Substitutions in a minibinder designed against an Actinomycetes cupin

The target is a cupin from Actinomycetes, with the sequence: MTDHPAVTQVDALAAELLAEAGTHHSRRASRTLVTGTSQRATLIALSEGAELAEHDSPPAATLFVVTGTVRLHTHDDGAILAAGQLTSVPSERHGLIALTDAAVLLTVALR

The starting minibinder has the sequence: SELAERLAREHIEEVERIIRENPRKSEEELIRMGEDAARRIVAEALREGADPKELANILYDLFQDAKIFVGIFAQ

Predicted complex (target, then binder):
């Protein structure tokens, strides 16, 4: 399984992905850590100022900030999350912007 | 930019549709389809007169979006 390391050191990988993000024009990098029929987990690194465009939410997801600070926003509001904080992802369309270099772990329950 | 945000929104909607309509395709194939959608969206914007230099940067960003969102939502 190319996408399933036995155990992931998430803080070290976050630093690696932040370095990789700096080499991309988009200033983003990601790695899917867990795949399966019931769940996915993806680590996403964003250089300061980079963002993920607004998109629909999966049925159930959490966002955990591994390092840095992000703003999770909907069309009319936003919440700032820092390292160590976790939120459920809103069911409405939402986007994410990095307020510093940041890495987040997105966990999605599949149907 | 406004152009980048608009094209990204249009593209993610298409990536979402690609994933929903193709539940048996591999992650790699879904990414390729998302990249093809990005090329079509950018080509349309180019024909509408958008700045080619800005569109080249947008295209690369949309390719990364295809990889990220397929990784999040596939299956």
């Amino acid at each position: 399984m190319t996408d399933h390391p036995a155990v992931t050191q998430v803080d070290a990988l976050a630093a690696e992905l932040l370095a990789e993000a700096g080499t991309h024009h988009s200033r983003r990098a990601s790695r899917t850590l867990v795949t399966g029929t019931s769940q996915r987990a993806t680590l996403i690194a964003l250089s300061e100022g980079a963002e993920l465009a607004e998109h629909d939410s999966p049925p159930a997801a959490t966002l955990f900030v591994v390092t840095g600070t992000v703003r999770l926003h909907t069309h009319d509001d936003g919440a700032i999350l820092a390292a160590g904080q976790l939120t459920s992802v809103p069911s409405e369309r939402h986007g994410l912007i990095a307020l510093t270099d940041a890495a987040v772990l997105l966990t999605v329950a599949l149907r | 930019s406004e152009l980048a945000e608009r094209l990204a929104r249009e593209h993610i909607e298409e990536v979402e549709r690609i994933i929903r309509e193709n539940p048996r395709k591999s992650e790699e194939e879904l990414i390729r389809m998302g990249e093809d959608a990005a090329r079509r969206i950018v080509a349309e914007a180019l024909r509408e007169g958008a700045d080619p230099k800005e569109l080249a940067n947008i295209l690369y960003d949309l390719f990364q979006d295809a990889k990220i969102f397929v990784g999040i939502f596939a299956q």

All structures and binding effects described here are computational predictions rather than measurements.

The first candidate changes binder phenylalanine 69 to leucine and glycine 71 to alanine, and predicted binding is weaker. Both positions lie in helix 3. Neither this candidate nor the starting design can be placed reliably on the target, so contacts cannot explain the difference. The starting design serves as the current lead.

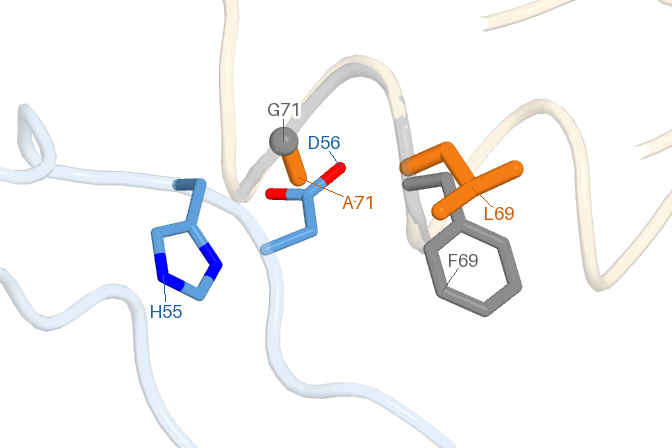
Binder phenylalanine 69 to leucine and glycine 71 to alanine with target His55 and Asp56, showing old side chains in gray, new ones in orange and target residues in blue. Throughout, dashed lines are the polar contacts of just the one model drawn; the text counts only contacts that most of the models share.

Changing binder asparagine 57 to histidine, earlier in helix 3, is disfavored by the calculation. An imidazole ring replaces a small amide, but the binding mode remains uncertain and offers no explanation.

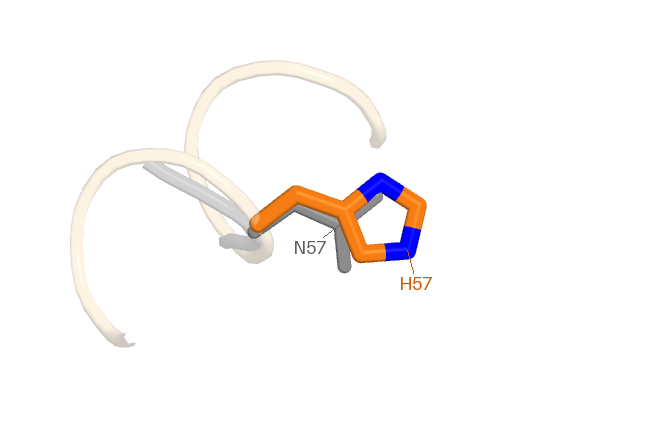
Binder asparagine 57 to histidine, with no target residue near enough to be drawn.

The next candidate pairs isoleucine 68 to alanine with phenylalanine 69 to asparagine, and predicted affinity decreases. Removing hydrophobic surface from binder helix 3 is a possible cause, although there is no dependable complex to confirm it.

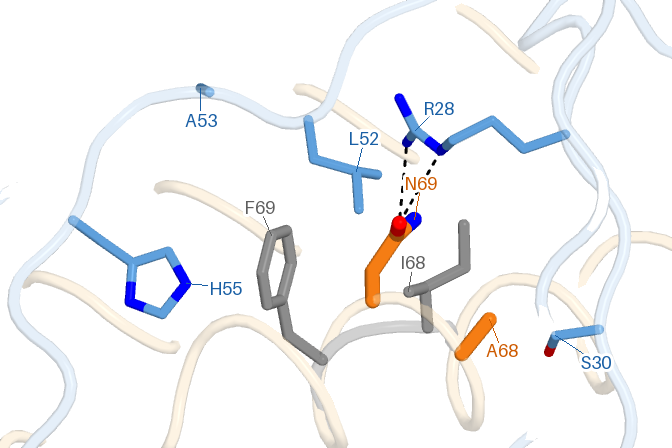
Binder isoleucine 68 to alanine and phenylalanine 69 to asparagine, with target Arg28, Leu52 and His55.

Binder aspartate 61 to threonine, together with glycine 71 to arginine, is expected to hurt. Helix 3 loses a negative charge and acquires a bulky positive one, but how either residue meets the target is unresolved.

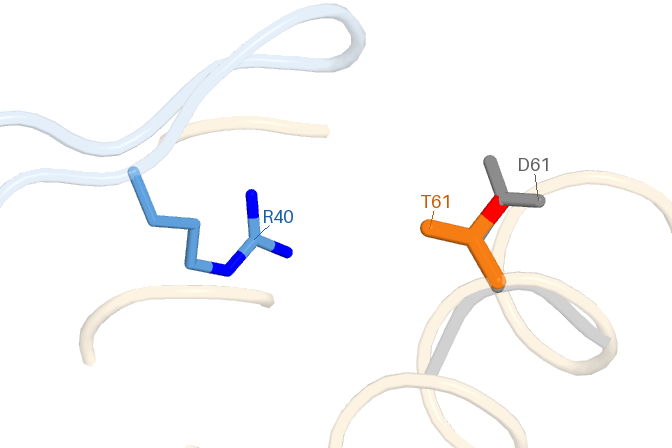
Binder aspartate 61 to threonine with target Arg40, the old binder overlaid on the new pose.

With binder alanine 74 to leucine, predicted affinity is essentially unchanged. The larger side chain, in the loop after helix 3, leaves the binder's placement uncertain and is not retained.

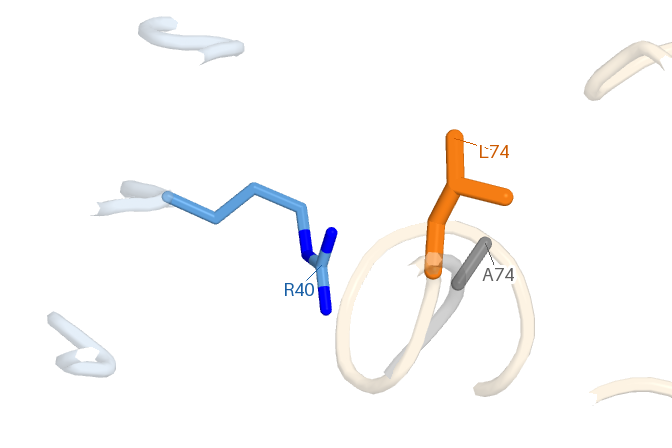
Binder alanine 74 to leucine, with target Arg40.

For binder aspartate 65 to glutamate, predicted binding is weaker. This helix 3 side chain keeps its charge and grows by one methylene, and no reliable contacts are available to interpret the result. The starting design is still the current lead.

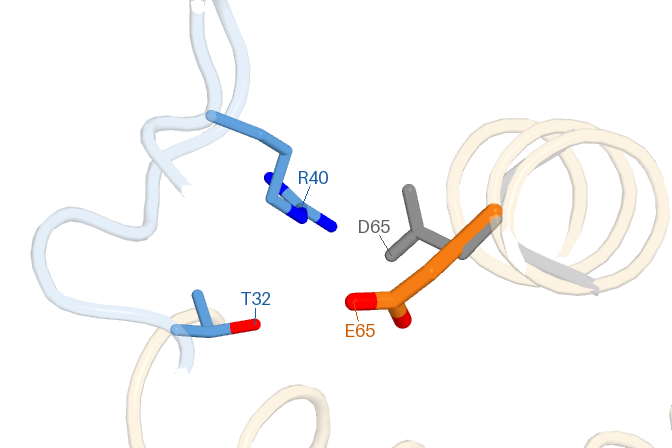
Binder aspartate 65 to glutamate with target Thr32 and Arg40, the old binder overlaid on the new pose.

Changing binder tyrosine 60 to glutamate is favored by the calculation. The binder now takes a defined position, with Glu60 of helix 3 brushing the target loop residues His24 and His25. A flexible acid may suit these polar rings better than a bulky aromatic group does, though such light contact is only a partial explanation. This candidate becomes the current lead.

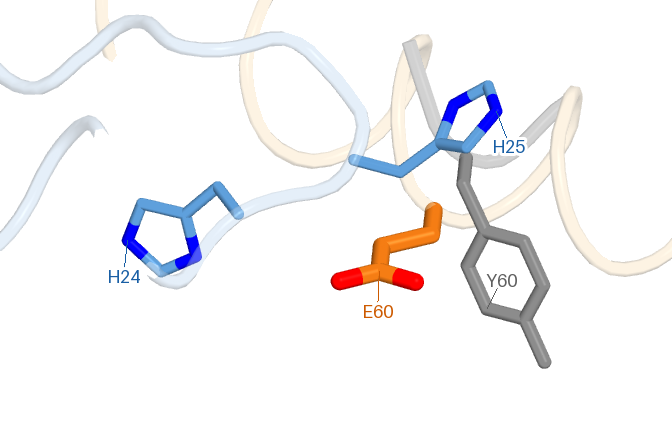
Binder tyrosine 60 to glutamate, with target His24 and His25.

When binder glutamate 60 to arginine is combined with valine 70 to leucine, predicted affinity decreases. In the current lead, Glu60 lies beside the target histidines and Val70 grazes target Arg40, whereas the candidate has no well-defined placement. Arginine, like tyrosine, may be a poor partner for the histidine loop, but its effect cannot be separated from that of Leu70. Neither substitution is kept.

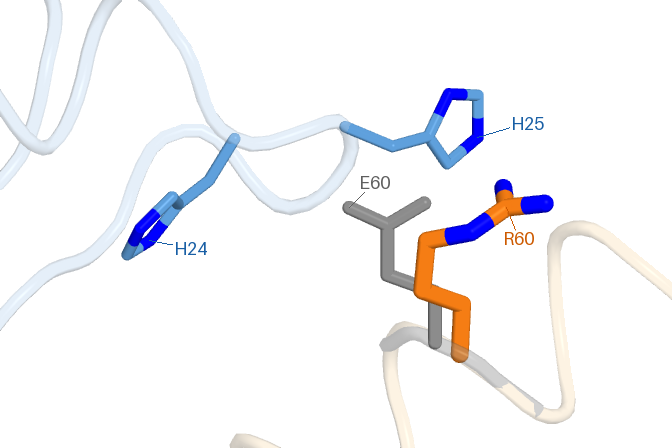
Binder glutamate 60 to arginine, with target His24 and His25.

The next candidate changes phenylalanine 73 to tyrosine, and predicted binding is much stronger. At the end of binder helix 3, Phe73 rests against target His55 and Pro58. Tyr73 preserves these contacts, forms a hydrogen bond to His55, and also reaches target Ser57 and Val108. The added hydroxyl probably anchors the ring in a site that offers both nonpolar surface and a polar partner. Tyr73 joins Glu60 in the current lead.

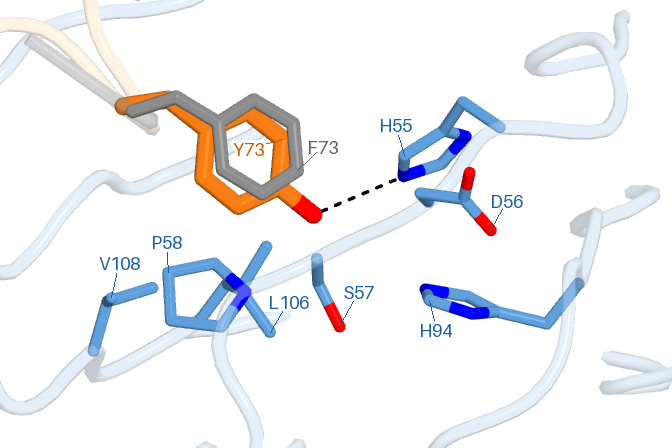
Binder phenylalanine 73 to tyrosine, with target His55, Ser57, Pro58 and Val108.

Binder tyrosine 73 to histidine, made with alanine 74 to tyrosine, is strongly disfavored by the calculation. His73 retains contact only with target Pro58 and makes no hydrogen bond to His55. Binder Gly71 also loses its backbone hydrogen bonds to target Thr32 and Thr42, and binder Ile72 no longer rests on Thr42. New packing, of binder Tyr74 against target Arg40 and binder Glu16 against target Asp56, apparently does not compensate. Either substitution could be unseating the end of the helix, and both are discarded.

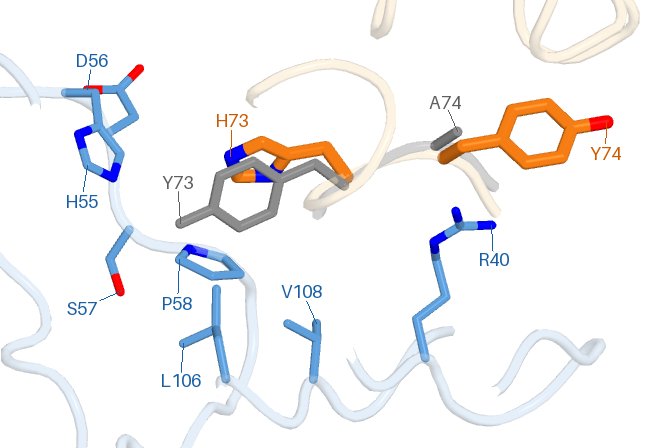
Binder tyrosine 73 to histidine and alanine 74 to tyrosine, with target Arg40, His55 and Pro58.

With binder isoleucine 72 to arginine, predicted affinity decreases sharply. Ile72 of helix 3 lies against Thr42, Ile44 and Leu106 on the target's strands, while the arginine candidate cannot be positioned with confidence. A long, charged side chain is probably hard to accommodate on this largely nonpolar surface. The current lead is unchanged.

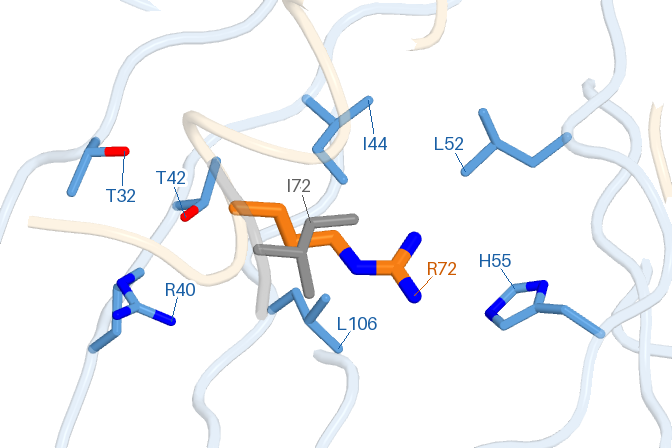
Binder isoleucine 72 to arginine, with target Thr42, Ile44 and Leu106.

Pairing binder glutamine 64 to serine with phenylalanine 69 to leucine is expected to hurt. Gln64, in helix 3, contacts target His24 and Ser26 and hydrogen bonds to the backbone of target Arg28. Ser64 bonds to Ser26 and Arg28 but gives up that packing. Phe69 contacts target Leu52 and His55, whereas Leu69 reaches only His55. Elsewhere, binder helix 1 gains contact with target Ala53, His55 and Asp56, but binder Asp61 loses interactions with target His25 and Ser26, as does binder Tyr73 with target Ser57. The pattern suggests a shift of the binder that cannot be assigned to either substitution, and the candidate is set aside.

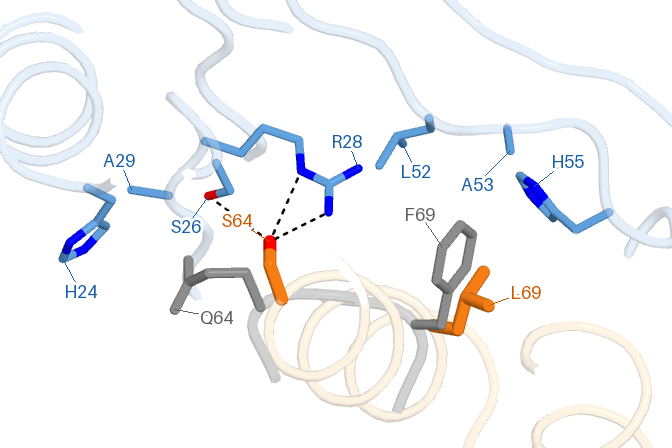
Binder glutamine 64 to serine and phenylalanine 69 to leucine, with target His24, Ser26, Arg28, Leu52 and His55.

For binder asparagine 57 to glycine together with isoleucine 72 to alanine, predicted affinity increases. The side-chain contact of Asn57 with target His25 gives way to a hydrogen bond from the Gly57 backbone, while binder Asp61 loses its packing against that histidine. Ala72 only skims the target strands that Ile72 covers, yet binder Tyr73 gains contact with target Leu106. Smaller residues may let helix 3 settle more favorably, which would be consistent with the results for the larger His57 and Arg72. The separate contributions are unknown, and both substitutions enter the current lead.

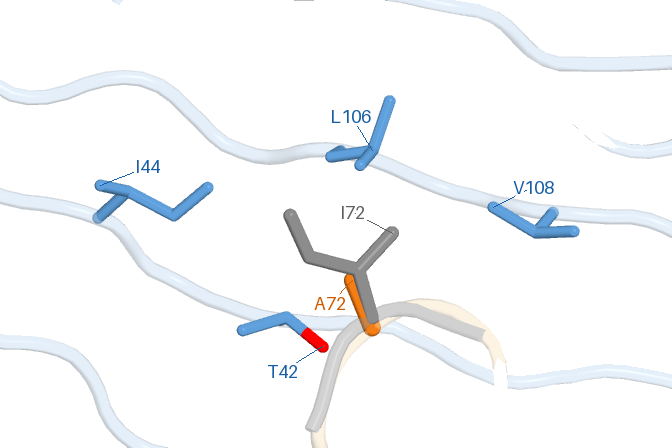
Binder isoleucine 72 to alanine, with target Thr42, Ile44, Leu106 and Val108.

The next candidate combines glutamate 16 to lysine with aspartate 65 to tyrosine, and predicted binding is much weaker. Glu16, in binder helix 1, forms a salt bridge with target Arg93, contacts target His55 and hydrogen bonds to the backbone of target Asp56, although it sits near that residue's negative charge. Binder Asp65 forms a salt bridge with target Arg28. With both acids replaced, the binding mode becomes uncertain. Loss of the charge pairs is a plausible cause, perhaps compounded by repulsion between the lysine and target Arg93. Neither substitution is carried forward.

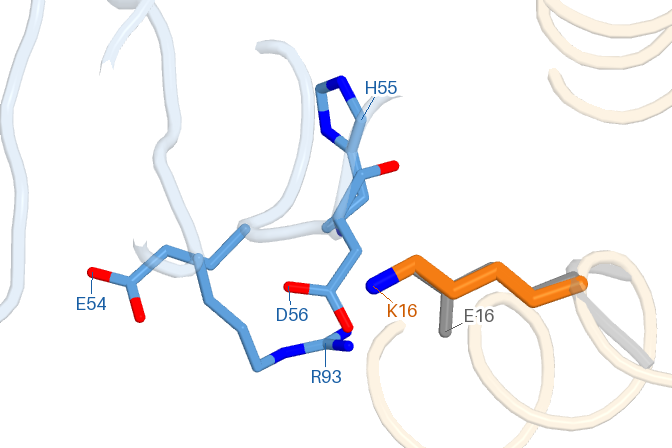
Binder glutamate 16 to lysine with target His55, Asp56 and Arg93, the candidate overlaid on the earlier pose.

Binder isoleucine 12 to alanine, with alanine 74 to serine, is disfavored by the calculation. Position 12, in helix 1, makes only glancing contact with target Glu54 and His55 in either form. Ser74 keeps a backbone hydrogen bond to target Arg40 and also bonds through its side chain, and binder Glu16 gains packing against target Asp56. However, binder Phe69 loses contact with target Leu52, and binder Glu5 approaches the like charge of target Glu51. These mixed changes do not clearly explain the outcome. The current lead stands.

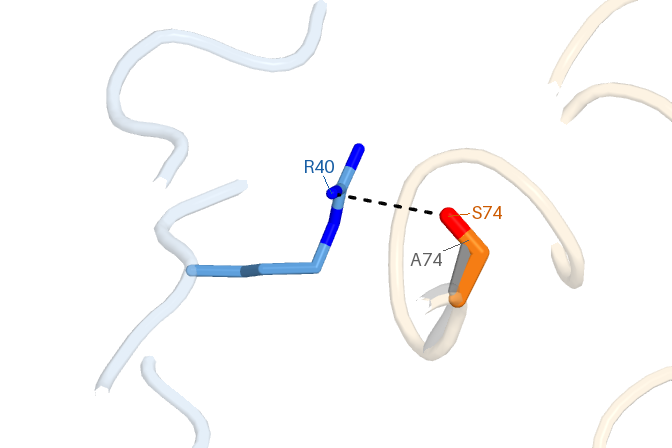
Binder alanine 74 to serine, with target Arg40.

Changing binder tyrosine 73 to serine is expected to hurt greatly. Tyr73 hydrogen bonds to target His55 and fits among target Ser57, Pro58, Leu106 and Val108, whereas the serine candidate has no reliable placement. A hydroxyl alone appears insufficient without the ring that positions it and fills the site. Tyr73 is retained.

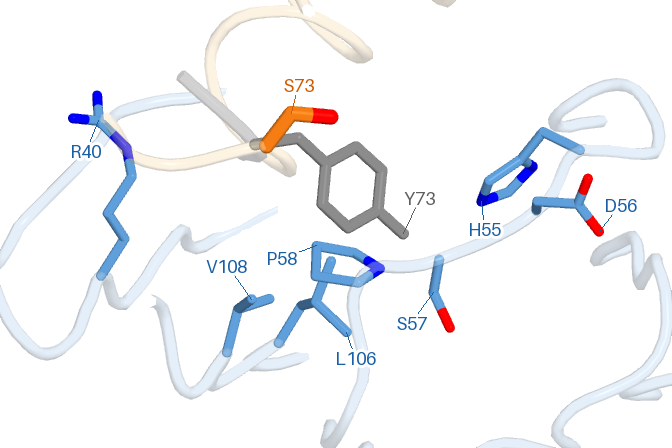
Binder tyrosine 73 to serine with target His55, Pro58, Leu106 and Val108, the candidate overlaid on the earlier pose.

When binder isoleucine 12 to alanine is combined with glutamate 16 to methionine, predicted binding is stronger. Met16 lies against target His55 and Asp56. It gives up the salt bridge to target Arg93 and the hydrogen bond to the Asp56 backbone, but also removes a negative charge from beside Asp56. Ala12 stays at the margin of the interface. Binder Glu5 and Arg9 approach like charges at target Glu51 and Arg93, respectively, and binder Phe69 loses contact with target Leu52. Because Ala12 also occurs in a disfavored candidate, neutral packing by methionine is the likelier source of the gain, although neither substitution is tested alone. Both are kept.

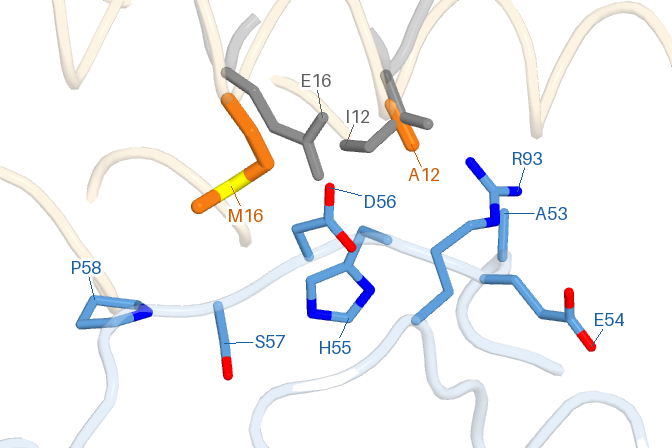
Binder isoleucine 12 to alanine and glutamate 16 to methionine, with target Glu54, His55, Asp56 and Arg93.

This last candidate is the best of the series, with a confidently modelled interface and much stronger predicted binding than the starting design. It carries Ala12, Met16, Gly57, Glu60, Ala72 and Tyr73, and has the sequence: SELAERLAREHAEEVMRIIRENPRKSEEELIRMGEDAARRIVAEALREGADPKELAGILEDLFQDAKIFVGAYAQ

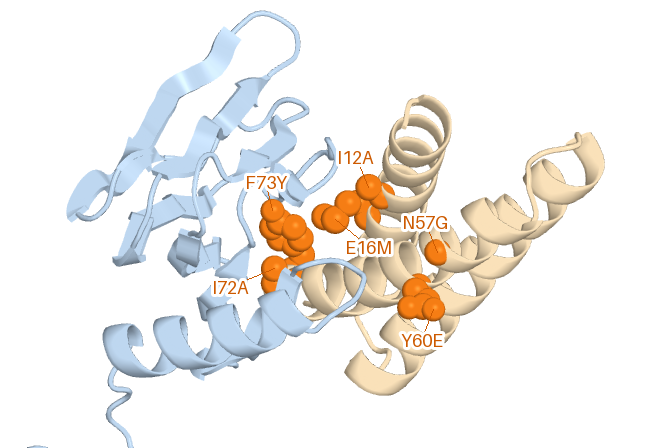
The final complex, with the target in pale blue, the binder in pale orange and side chains that differ from the start as orange spheres.

The predictions favor a binder that lays helix 3 across the target's strands and engages the loops on either side. The clearest preference is for tyrosine at binder position 73, where a ring contacts target Pro58, Leu106 and Val108 and a hydroxyl can bond to target His55. Binder Gly71 supplies backbone hydrogen bonds to target Thr32, Arg40 and Thr42, and an uncharged aliphatic residue suits position 72, with alanine sufficient alongside Gly57. Hydrophobic binder Ile68 covers target Arg28, Ile44 and Leu52, while binder Phe69 meets target His55. Around target His24 to Arg28, the favored binder has glycine at 57, glutamate at 60, glutamine at 64 and aspartates at 61 and 65, the last pairing with Arg28. On helix 1, neutral methionine at 16 is favored in combination with Ala12.

The predictions disfavor replacing binder Tyr73 with a smaller residue, placing arginine at 72 or histidine at 57, and keeping tyrosine at 60. They also argue against lengthening Asp65, reversing the charge at 16 or 60, and trimming 64, 68 or 69, although that evidence comes from paired substitutions or uncertain structures.